Antibody Fv design against an Acidocella Roadblock/LAMTOR2 domain protein

An isoleucine, flanked by a lysine and a tyrosine, sits in a loop of the target, a Roadblock/LAMTOR2 domain-containing protein from Acidocella. The binder is an antibody Fv, numbered sequentially along each chain. All structures and outcomes here come from computation, with no affinity measured.

Target sequence: MSGNGIQEAVTAALADVPGCLAIAFIDISAGVALHIGTATELPPQVQDHLPAASAGLFDHEGLALFDAQISGAAAVKPPRELIANTDTSTHVFLRGKIYPDYGAVFVCSKDANFGYLLYKARAALAQIEAAF

Starting Fv: VH: QVQLQQSGPELEKPGASVKISCKASGYTFEDYFINWVKQSHGKSLEWIGLIDLEDGATSYNQKFRGKATLTVDKSSSTAYMDLLSLTSEDSAVYFCARRELDTSDLDYWGSGTPVTVSS VL: DIELTQSPAIMSASPGEKVTMTCSASSSVRKVHWYQQKSGTSPKRWIYDTSNLDSGVPGRFSGSGSGNSYSLTISSVEAEDDATYYCQQGKRKPPTFGSGTKVEIK

Folding the sequences together gives this model.
């Protein structure tokens, strides 16, 4: 049930998030995916390396320490949301709200309005967490 | 300062339903969840699920799907848990407890609501 | 579900003794939290993120561990430490608790 539920939620998110090519739900601490869904065939190297690369971004120490120093916060908090634009795609990294050891990565084409993309990605994460 | 005020003890018959309340006060709710935990007599604690007081989003332990339903009345800052089709196995103390966003510990607990199901 | 096995289930100690209890997870959980529950009361957060003492917790308490093996130590027990201590993981759904270690002070 739980494995099927995550797969169903990711499949729905692939259809609902505009321009979405791939979604991975990742155990950040382990650097592995619980599920990867694709709307189009991706190179095997991308699928093989996506979870570990994404975990490194979610837990990037330099950014978290810099942010804590600027704000004067006592605790160093990892980033909740990261957006990376390449020449060909937009990558959205969203840390779980309910399950912060997990996160979702959305690889999307650059054709969509970014604000709408981010809104739908956040809603998709909520549905994935509800199925988890 | 932070308070989670739970409704009083319940005595019910098998097959009945019960609704337990947990009123939250003394903090800003937007970055917290209310969790529900069952403690059977002399036994360990079991997580039932959680609810976000701001938007009503829920997450359930699979074991309690169909048994427990979590709701919120945002205007009164009150979380509710409905327990359905009660059996003697539902006799326990039920706690609500707060969890901060981006953590996994339960930092404040309510006083507990005893539920007794008798024949 | 991740099972948390606490050991011992029950222990007796005299004031001034050092006690150590363990929490073993069926798979790696990164960290655990500890709760103290006195008879007839609600659990109270005691140690969070493995080793951080909650406000008001006496310094004689400490927590340690990593991966799937964790412990809570009381360096010199006092009468007020008479309680049951539960560990908890929240890495994987559902969050789970250990069965508890009951500490009886003589």
């Amino acid at each position: 049930m739980s494995g099927n539920g995550i797969q169903e939620a990711v499949t729905a998110a692939l259809a609902d998030v505009p321009g979405c090519l791939a979604i991975a739900f990742i155990d950040i601490s382990a650097g592995v995916a619980l599920h990867i869904g694709t709307a189009t065939e991706l190179p095997p190297q991308v699928q093989d390396h996506l979870p570990a690369a994404s975990a490194g971004l979610f837990d990037h120490e330099g950014l978290a320490l810099f942010d804590a120093q600027i704000s004067g916060a006592a605790a160093v908090k990892p980033p909740r949301e990261l957006i990376a634009n390449t020449d060909t795609s937009t990558h959205v990294f969203l840390r779980g709200k309910i399950y912060p050891d997990y996160g979702a990565v959305f690889v999307c084409s650059k054709d969509a309005n970014f604000g709408y993309l981010l809104y739908k990605a956040r809603a998709a994460l909520a549905q994935i967490e509800a199925a988890f | 300062q932070v308070q989670l005020q739970q409704s009083g003890p319940e005595l019910e018959k098998p097959g009945a339903s019960v609704k337990i309340s947990c009123k939250a006060s003394g903090y800003t709710f937007e970055d917290y969840f209310i969790n529900w935990v069952k403690q059977s007599h002399g036994k360990s604690l079991e997580w039932i699920g959680l609810i976000d007081l701001e938007d009503g989003a829920t997450s359930y332990n699979q074991k309690f799907r169909g048994k427990a339903t979590l709701t919120v009345d945002k205007s009164s800052s009150t979380a509710y848990m409905d327990l359905l089709s009660l059996t003697s196995e539902d006799s326990a103390v039920y706690f609500c407890a707060r969890r901060e966003l981006d953590t996994s510990d339960l930092d404040y607990w309510g006083s507990g609501t005893p539920v007794t199901v008798s024949s | 579900d991740i099972e948390l096995t606490q050991s011992p289930a029950i222990m007796s100690a005299s004031p001034g003794e050092k006690v150590t209890m363990t929490c073993s997870a069926s798979s790696s959980v990164r960290k655990v939290h500890w709760y103290q529950q006195k008879s007839g009361t609600s659990p109270k957060r005691w140690i969070y993120d493995t080793s951080n003492l909650d406000s008001g917790v006496p310094g004689r308490f400490s927590g340690s561990g990593s991966g799937n093996s964790y412990s809570l130590t009381i360096s010199s027990v006092e009468a007020e430490d008479d309680a049951t201590y539960y560990c908890q993981q929240g890495k994987r759904k559902p969050p789970t608790f250990g069965s508890g270690t009951k500490v009886e002070i003589k």

Initially, heavy Phe33 and Leu50 lie against that isoleucine, target Ile98, and heavy Arg99 hydrogen-bonds to its backbone. Heavy-chain aspartates pair with target Arg80 and Lys97, while basic light-chain residues meet target Asp27 and Asp101. Each variant is built on and compared with the baseline, the best design so far.

Introduce light Lys31→Arg and Arg92→Gly, and predicted binding improves. Light Arg31 forms a salt bridge with target Asp101 that the lysine lacked, while the glycine gives up only a glancing touch on target Tyr102. Light Arg30 switches from target Asp101 to Asp59, and heavy Asp52 and Leu101 release target Lys97. Either substitution could be responsible, and both enter the baseline.

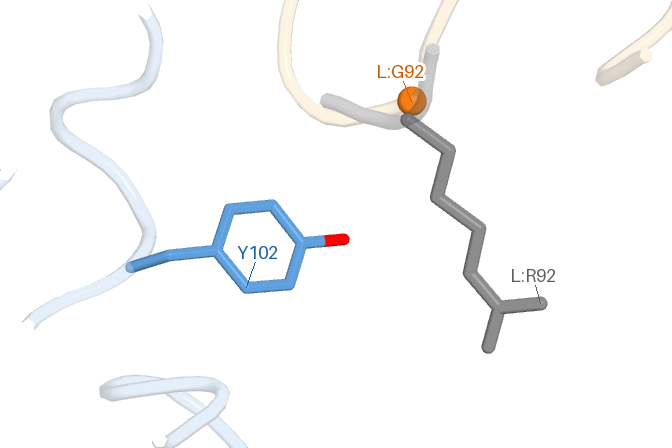
Light Arg92→Gly near target Tyr102, with the old side chain gray, the new one orange and target residues blue. These views use one predicted model apiece and draw its polar contacts as dashes; the text counts only contacts that most of the models share.

Heavy Phe33→Leu is predicted to preserve affinity. The ring rests on target Lys97 and Ile98, whereas leucine only grazes Lys97. New salt bridges from heavy Asp52 and Asp55 to that lysine may compensate. The baseline keeps phenylalanine.

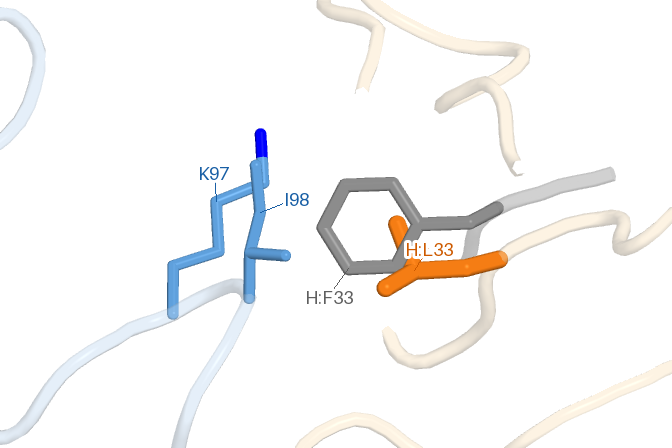
Heavy Phe33→Leu beside target Lys97 and Ile98.

With heavy Arg99→Lys and Asp102→Glu plus light Arg31→Ser and Lys91→Glu, the modelled Fv binds far less readily and is set aside. No reliable pose emerges. The original residues bond to the target's Lys97–Ile98 backbone, Arg80, Asp101 and Asp27, respectively. A glutamate facing Asp27 could be repulsive, but the causes cannot be separated.

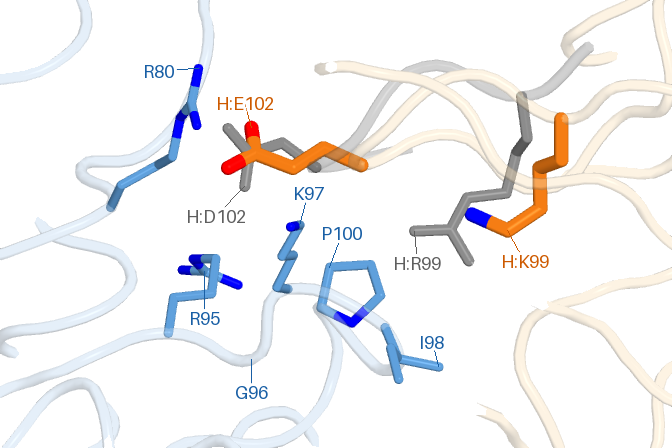
Heavy Asp102→Glu and Arg99→Lys, with target Arg80, Lys97 and Ile98.

Carrying heavy Arg99→Glu and light Arg31→Lys, the Fv is probably a weaker binder than the baseline, which stands. Glutamate cannot donate the arginine's hydrogen bonds to the backbone of target Lys97 and Ile98, and light Lys31 does not hold the bridge to target Asp101. Either loss may contribute.

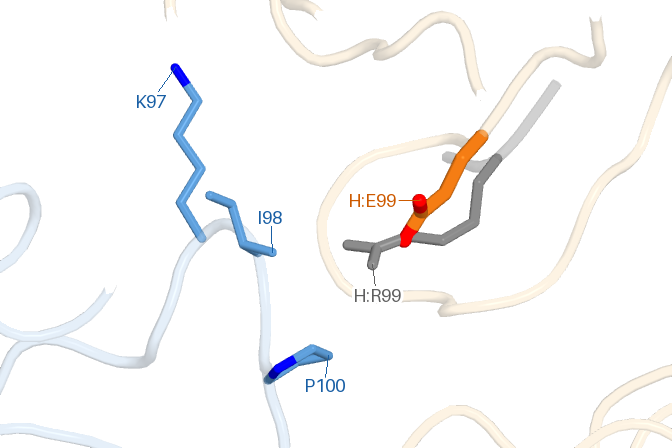
Heavy Arg99→Glu near target Lys97, Ile98 and Pro100.

For heavy Asp102→Gly with light Arg31→Tyr, we'd expect binding on par with the baseline's, so neither is kept. The salt bridges to target Arg80 and Asp101 disappear, but backbone hydrogen bonds form from heavy Gly102 to target Lys97 and from heavy Leu101 to target Arg80. Those bridges appear replaceable.

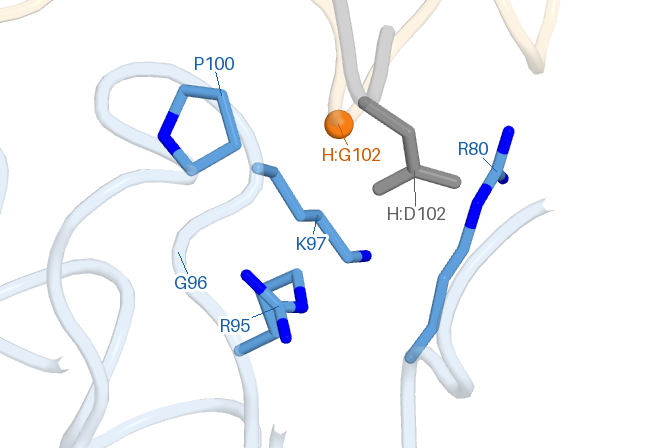
Heavy Asp102→Gly near target Arg80, Arg95 and Lys97.

Introduce heavy Leu50→Met and Ser59→Thr with light Arg31→Tyr and Lys91→Arg, and predicted binding declines steeply. Heavy Met50 still covers target Ile98, but Thr59 loses the serine's hydrogen bond to target Tyr99. Light Tyr31 drops the bridge to target Asp101, while light Arg91 reaches target Asp27, Asp101 and Ser29. These mixed changes identify no single cause, and none is retained.

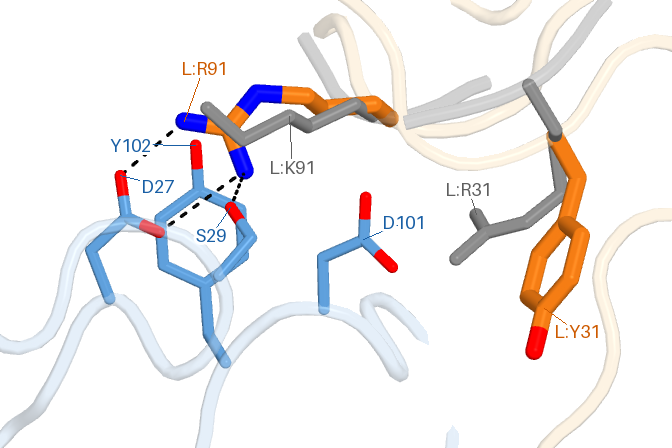
Light Lys91→Arg and Arg31→Tyr, with target Asp27, Ser29 and Asp101.

Heavy Asp102→Thr comes out as affinity-preserving in the prediction, leaving the baseline unchanged. Threonine still leans on target Arg80 but cannot form a salt bridge, which suggests that this charge pair contributes little.

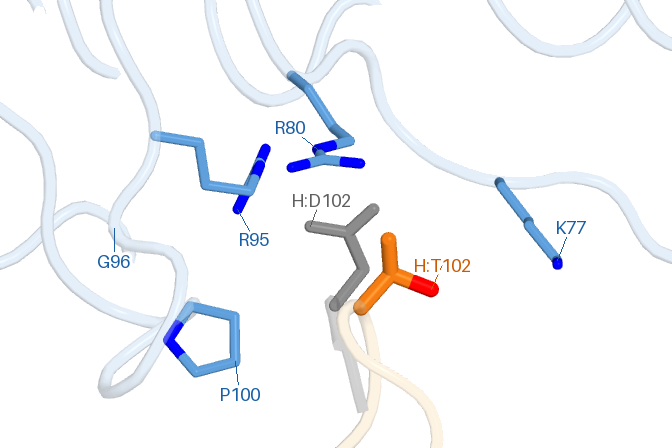
Heavy Asp102→Thr near target Lys77, Arg80 and Arg95.

With heavy Asp102→Tyr, the Fv is predicted to bind much more readily. In place of the bridge to target Arg80, tyrosine packs across target Arg80, Arg95, Gly96 and Lys97, and its backbone hydrogen-bonds to that of Lys97. Glycine made the same bond without a net gain, so the ring's broad contact is the likelier explanation. Aromatic faces suit the flat charged groups and long stems of arginines. This becomes the baseline.

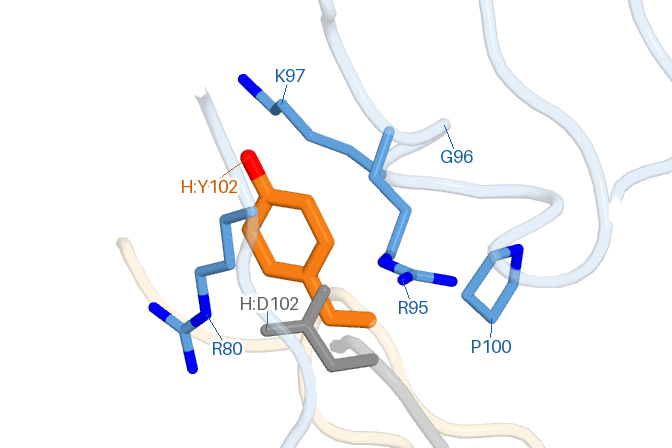
Heavy Asp102→Tyr among target Arg80, Arg95, Gly96 and Lys97.

Carrying heavy Phe33→Trp, the Fv is probably a far weaker binder, and phenylalanine stays. Tryptophan keeps the packing on target Lys97 and Ile98 and adds a hydrogen bond to the Lys97 backbone. Polar contacts also appear elsewhere, so the contacts do not explain the drop.

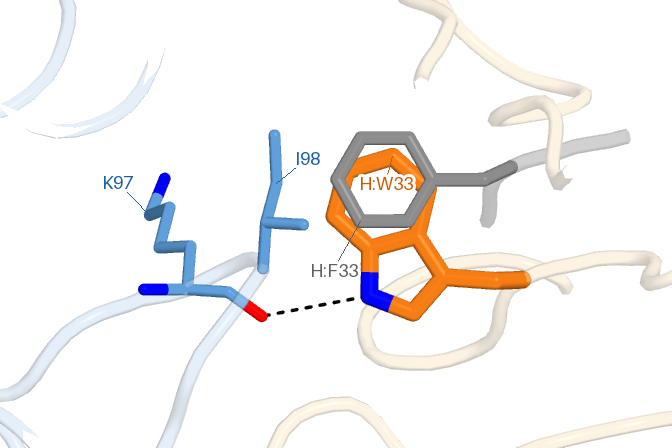
Heavy Phe33→Trp beside target Lys97 and Ile98.

For heavy Gly56→Val, we'd expect binding to match the baseline's. Neither residue makes lasting contact with the target, and the valine is not carried forward.

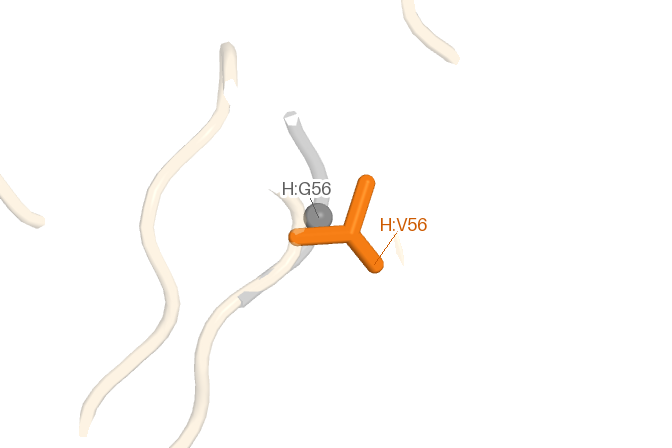
Heavy Gly56→Val, with no target residue close enough to draw.

Introduce heavy Phe33→Thr and Tyr102→Leu, and predicted binding falls sharply, so the baseline holds. Threonine loses the ring's contacts with target Lys97 and Ile98. Leucine keeps the backbone bond and touches target Arg80 and Arg95, but no longer packs against Gly96 or Lys97. Removing both rings may leave this loop too thinly covered.

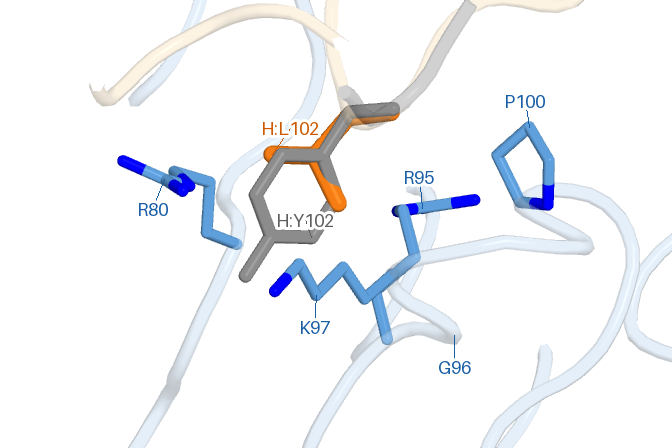
Heavy Tyr102→Leu among target Arg80, Arg95, Gly96 and Lys97.

The combination of heavy Ser104→Thr with light Val32→Ile, Lys91→Arg and Lys93→Pro is computed to enhance affinity. Heavy Thr104 reaches target Pro100, which serine did not. Light Arg91 keeps the bridge to target Asp27 and adds one to Asp101, plus a hydrogen bond to Ser29. Light Pro93 retains packing on target Tyr99 and Phe132 but loses a hydrogen bond to the latter's backbone, and light position 32 stays out of contact. All four join the baseline, although light Arg91 also appeared in a much poorer variant and cannot be credited alone.

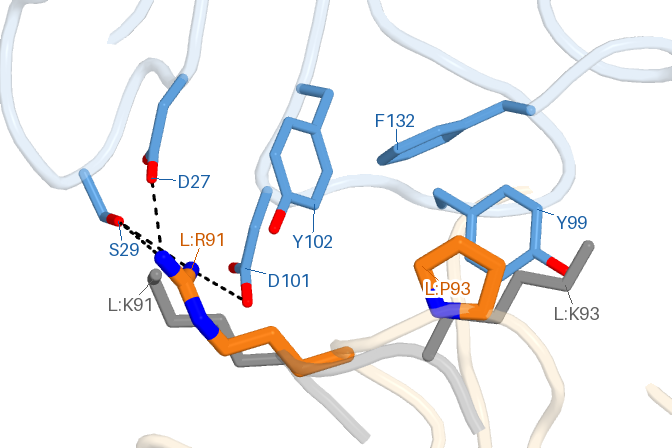
Light Lys91→Arg and Lys93→Pro, with target Asp27, Ser29, Tyr99, Asp101 and Phe132.

With heavy Phe33→Tyr, Leu101→Gly and Thr104→Ile plus light Arg30→Met, the modelled Fv binds much less readily and is discarded. Heavy Tyr33 loses target Ile98, Ile104 only brushes target Pro100, and light Met30 keeps the contact with target Ser29. Heavy Gly101 gains a backbone bond to target Arg80, but neighbouring heavy Tyr102 loses its backbone bond to target Lys97 and its packing on Gly96. This loosening may outweigh new salt bridges to Lys97.

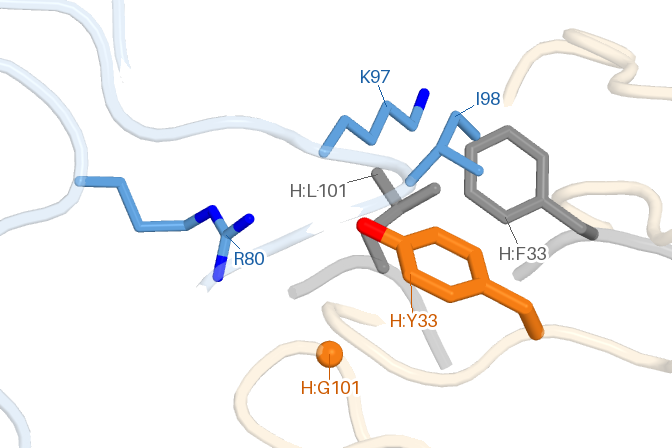
Heavy Phe33→Tyr and Leu101→Gly, with target Arg80, Lys97 and Ile98.

Carrying heavy Phe33→Asp and light Pro95→Glu, the Fv probably binds no differently from the baseline, which remains. Neither acid engages the target, so the packing on target Lys97 and Ile98 and a faint touch on Tyr99 are lost. Heavy Ser59 regains a hydrogen bond to target Tyr99. The ring at heavy 33 again looks dispensable.

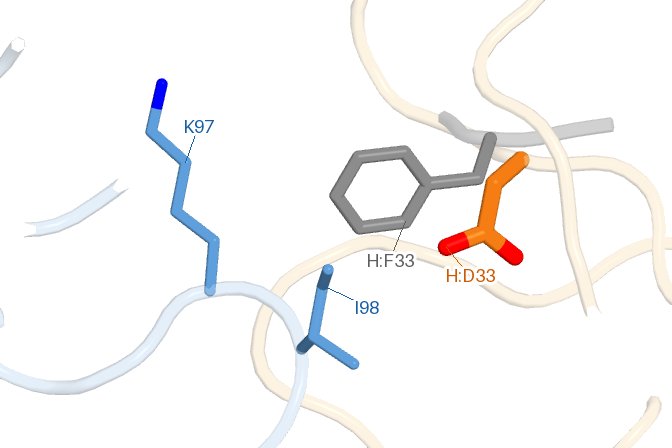
Heavy Phe33→Asp beside target Lys97 and Ile98.

For heavy Arg99→Tyr, Leu101→Phe and Thr103→Ile with light Pro94→Ile, we'd expect far weaker binding, and none is adopted. The model finds no trustworthy pose. Of the replaced residues, only heavy Arg99 makes firm contact, packing and hydrogen-bonding at target Ile98. Its loss is a plausible cause, as is crowding by the bulkier side chains.

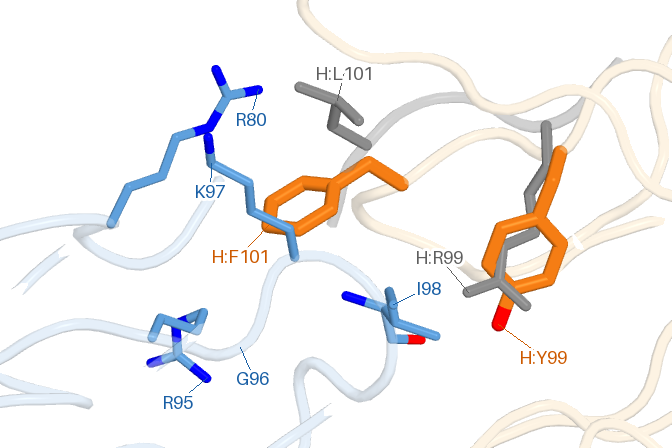
Heavy Leu101→Phe and Arg99→Tyr, laid onto the earlier design's pose near target Arg80, Lys97 and Ile98.

Introduce heavy Phe33→Trp on this baseline, and predicted binding does not shift, so it is not kept. Both rings rest on target Lys97 and Ile98. The same substitution fared far worse earlier, so its effect may depend on the surrounding residues or reflect uncertainty in the prediction.

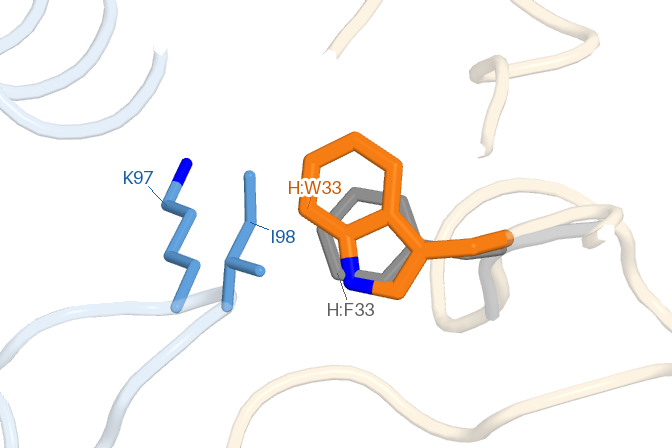
Heavy Phe33→Trp with target Lys97 and Ile98.

Heavy Thr103→Pro with light Pro93→Ile is predicted to lower affinity, and the baseline stays. Light Ile93 adds target Tyr102 to its contacts with Tyr99 and Phe132, while heavy Pro103 loses the threonine's slight contact with the target loop. The pose shifts, and heavy Tyr102 leaves target Arg80 and Arg95. Proline may distort CDR-H3, though either substitution could drive the movement.

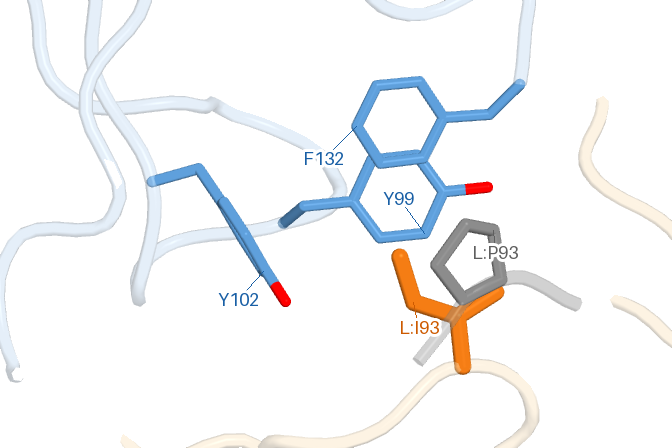
Light Pro93→Ile near target Tyr99, Tyr102 and Phe132.

The best design overall carries heavy Asp102→Tyr and Ser104→Thr with light Lys31→Arg, Val32→Ile, Lys91→Arg, Arg92→Gly and Lys93→Pro. It is predicted to bind far better than the starting Fv, with a confidently modelled interface.

Final Fv: VH: QVQLQQSGPELEKPGASVKISCKASGYTFEDYFINWVKQSHGKSLEWIGLIDLEDGATSYNQKFRGKATLTVDKSSSTAYMDLLSLTSEDSAVYFCARRELYTTDLDYWGSGTPVTVSS VL: DIELTQSPAIMSASPGEKVTMTCSASSSVRRIHWYQQKSGTSPKRWIYDTSNLDSGVPGRFSGSGSGNSYSLTISSVEAEDDATYYCQQGRGPPPTFGSGTKVEIK

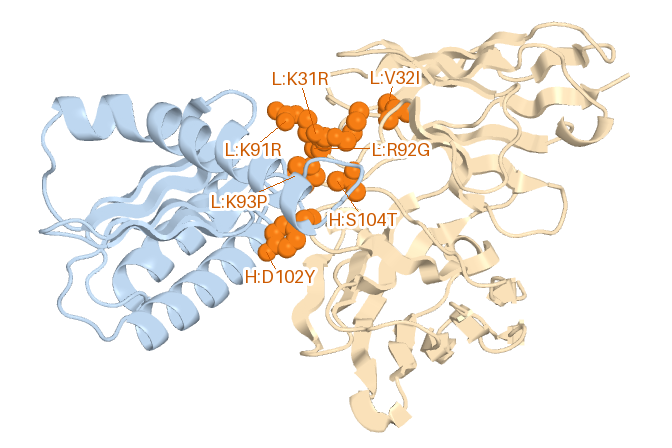
The final complex, with the target pale blue, the binder pale orange and side chains that differ from the start as orange spheres.

The predictions favor close coverage of the target loop from Gly96 to Asp101. The clearest preference is tyrosine at heavy 102, spread over target Arg80, Arg95, Gly96 and Lys97. They also favor arginine at heavy 99, bonded to the backbone of target Ile98: every variant replacing it fares worse, though always alongside other substitutions. Heavy Leu50 and Phe33 supply hydrophobic contact with target Ile98, but position 33 can tolerate quite different side chains.

On the light chain, the favored design presents arginines at 31 and 91 to the target's acidic Asp27–Asp101 patch and proline at 93 to target Tyr99 and Phe132, while heavy Thr104 covers target Pro100. These preferences come only from combined substitutions. The predictions argue against combinations that put an acid at light 91, strip both heavy 33 and 102 of their rings, or pull heavy Tyr102 off its patch. Extra salt bridges to target Lys97 accompany no predicted improvement and appear a poor trade for that packing.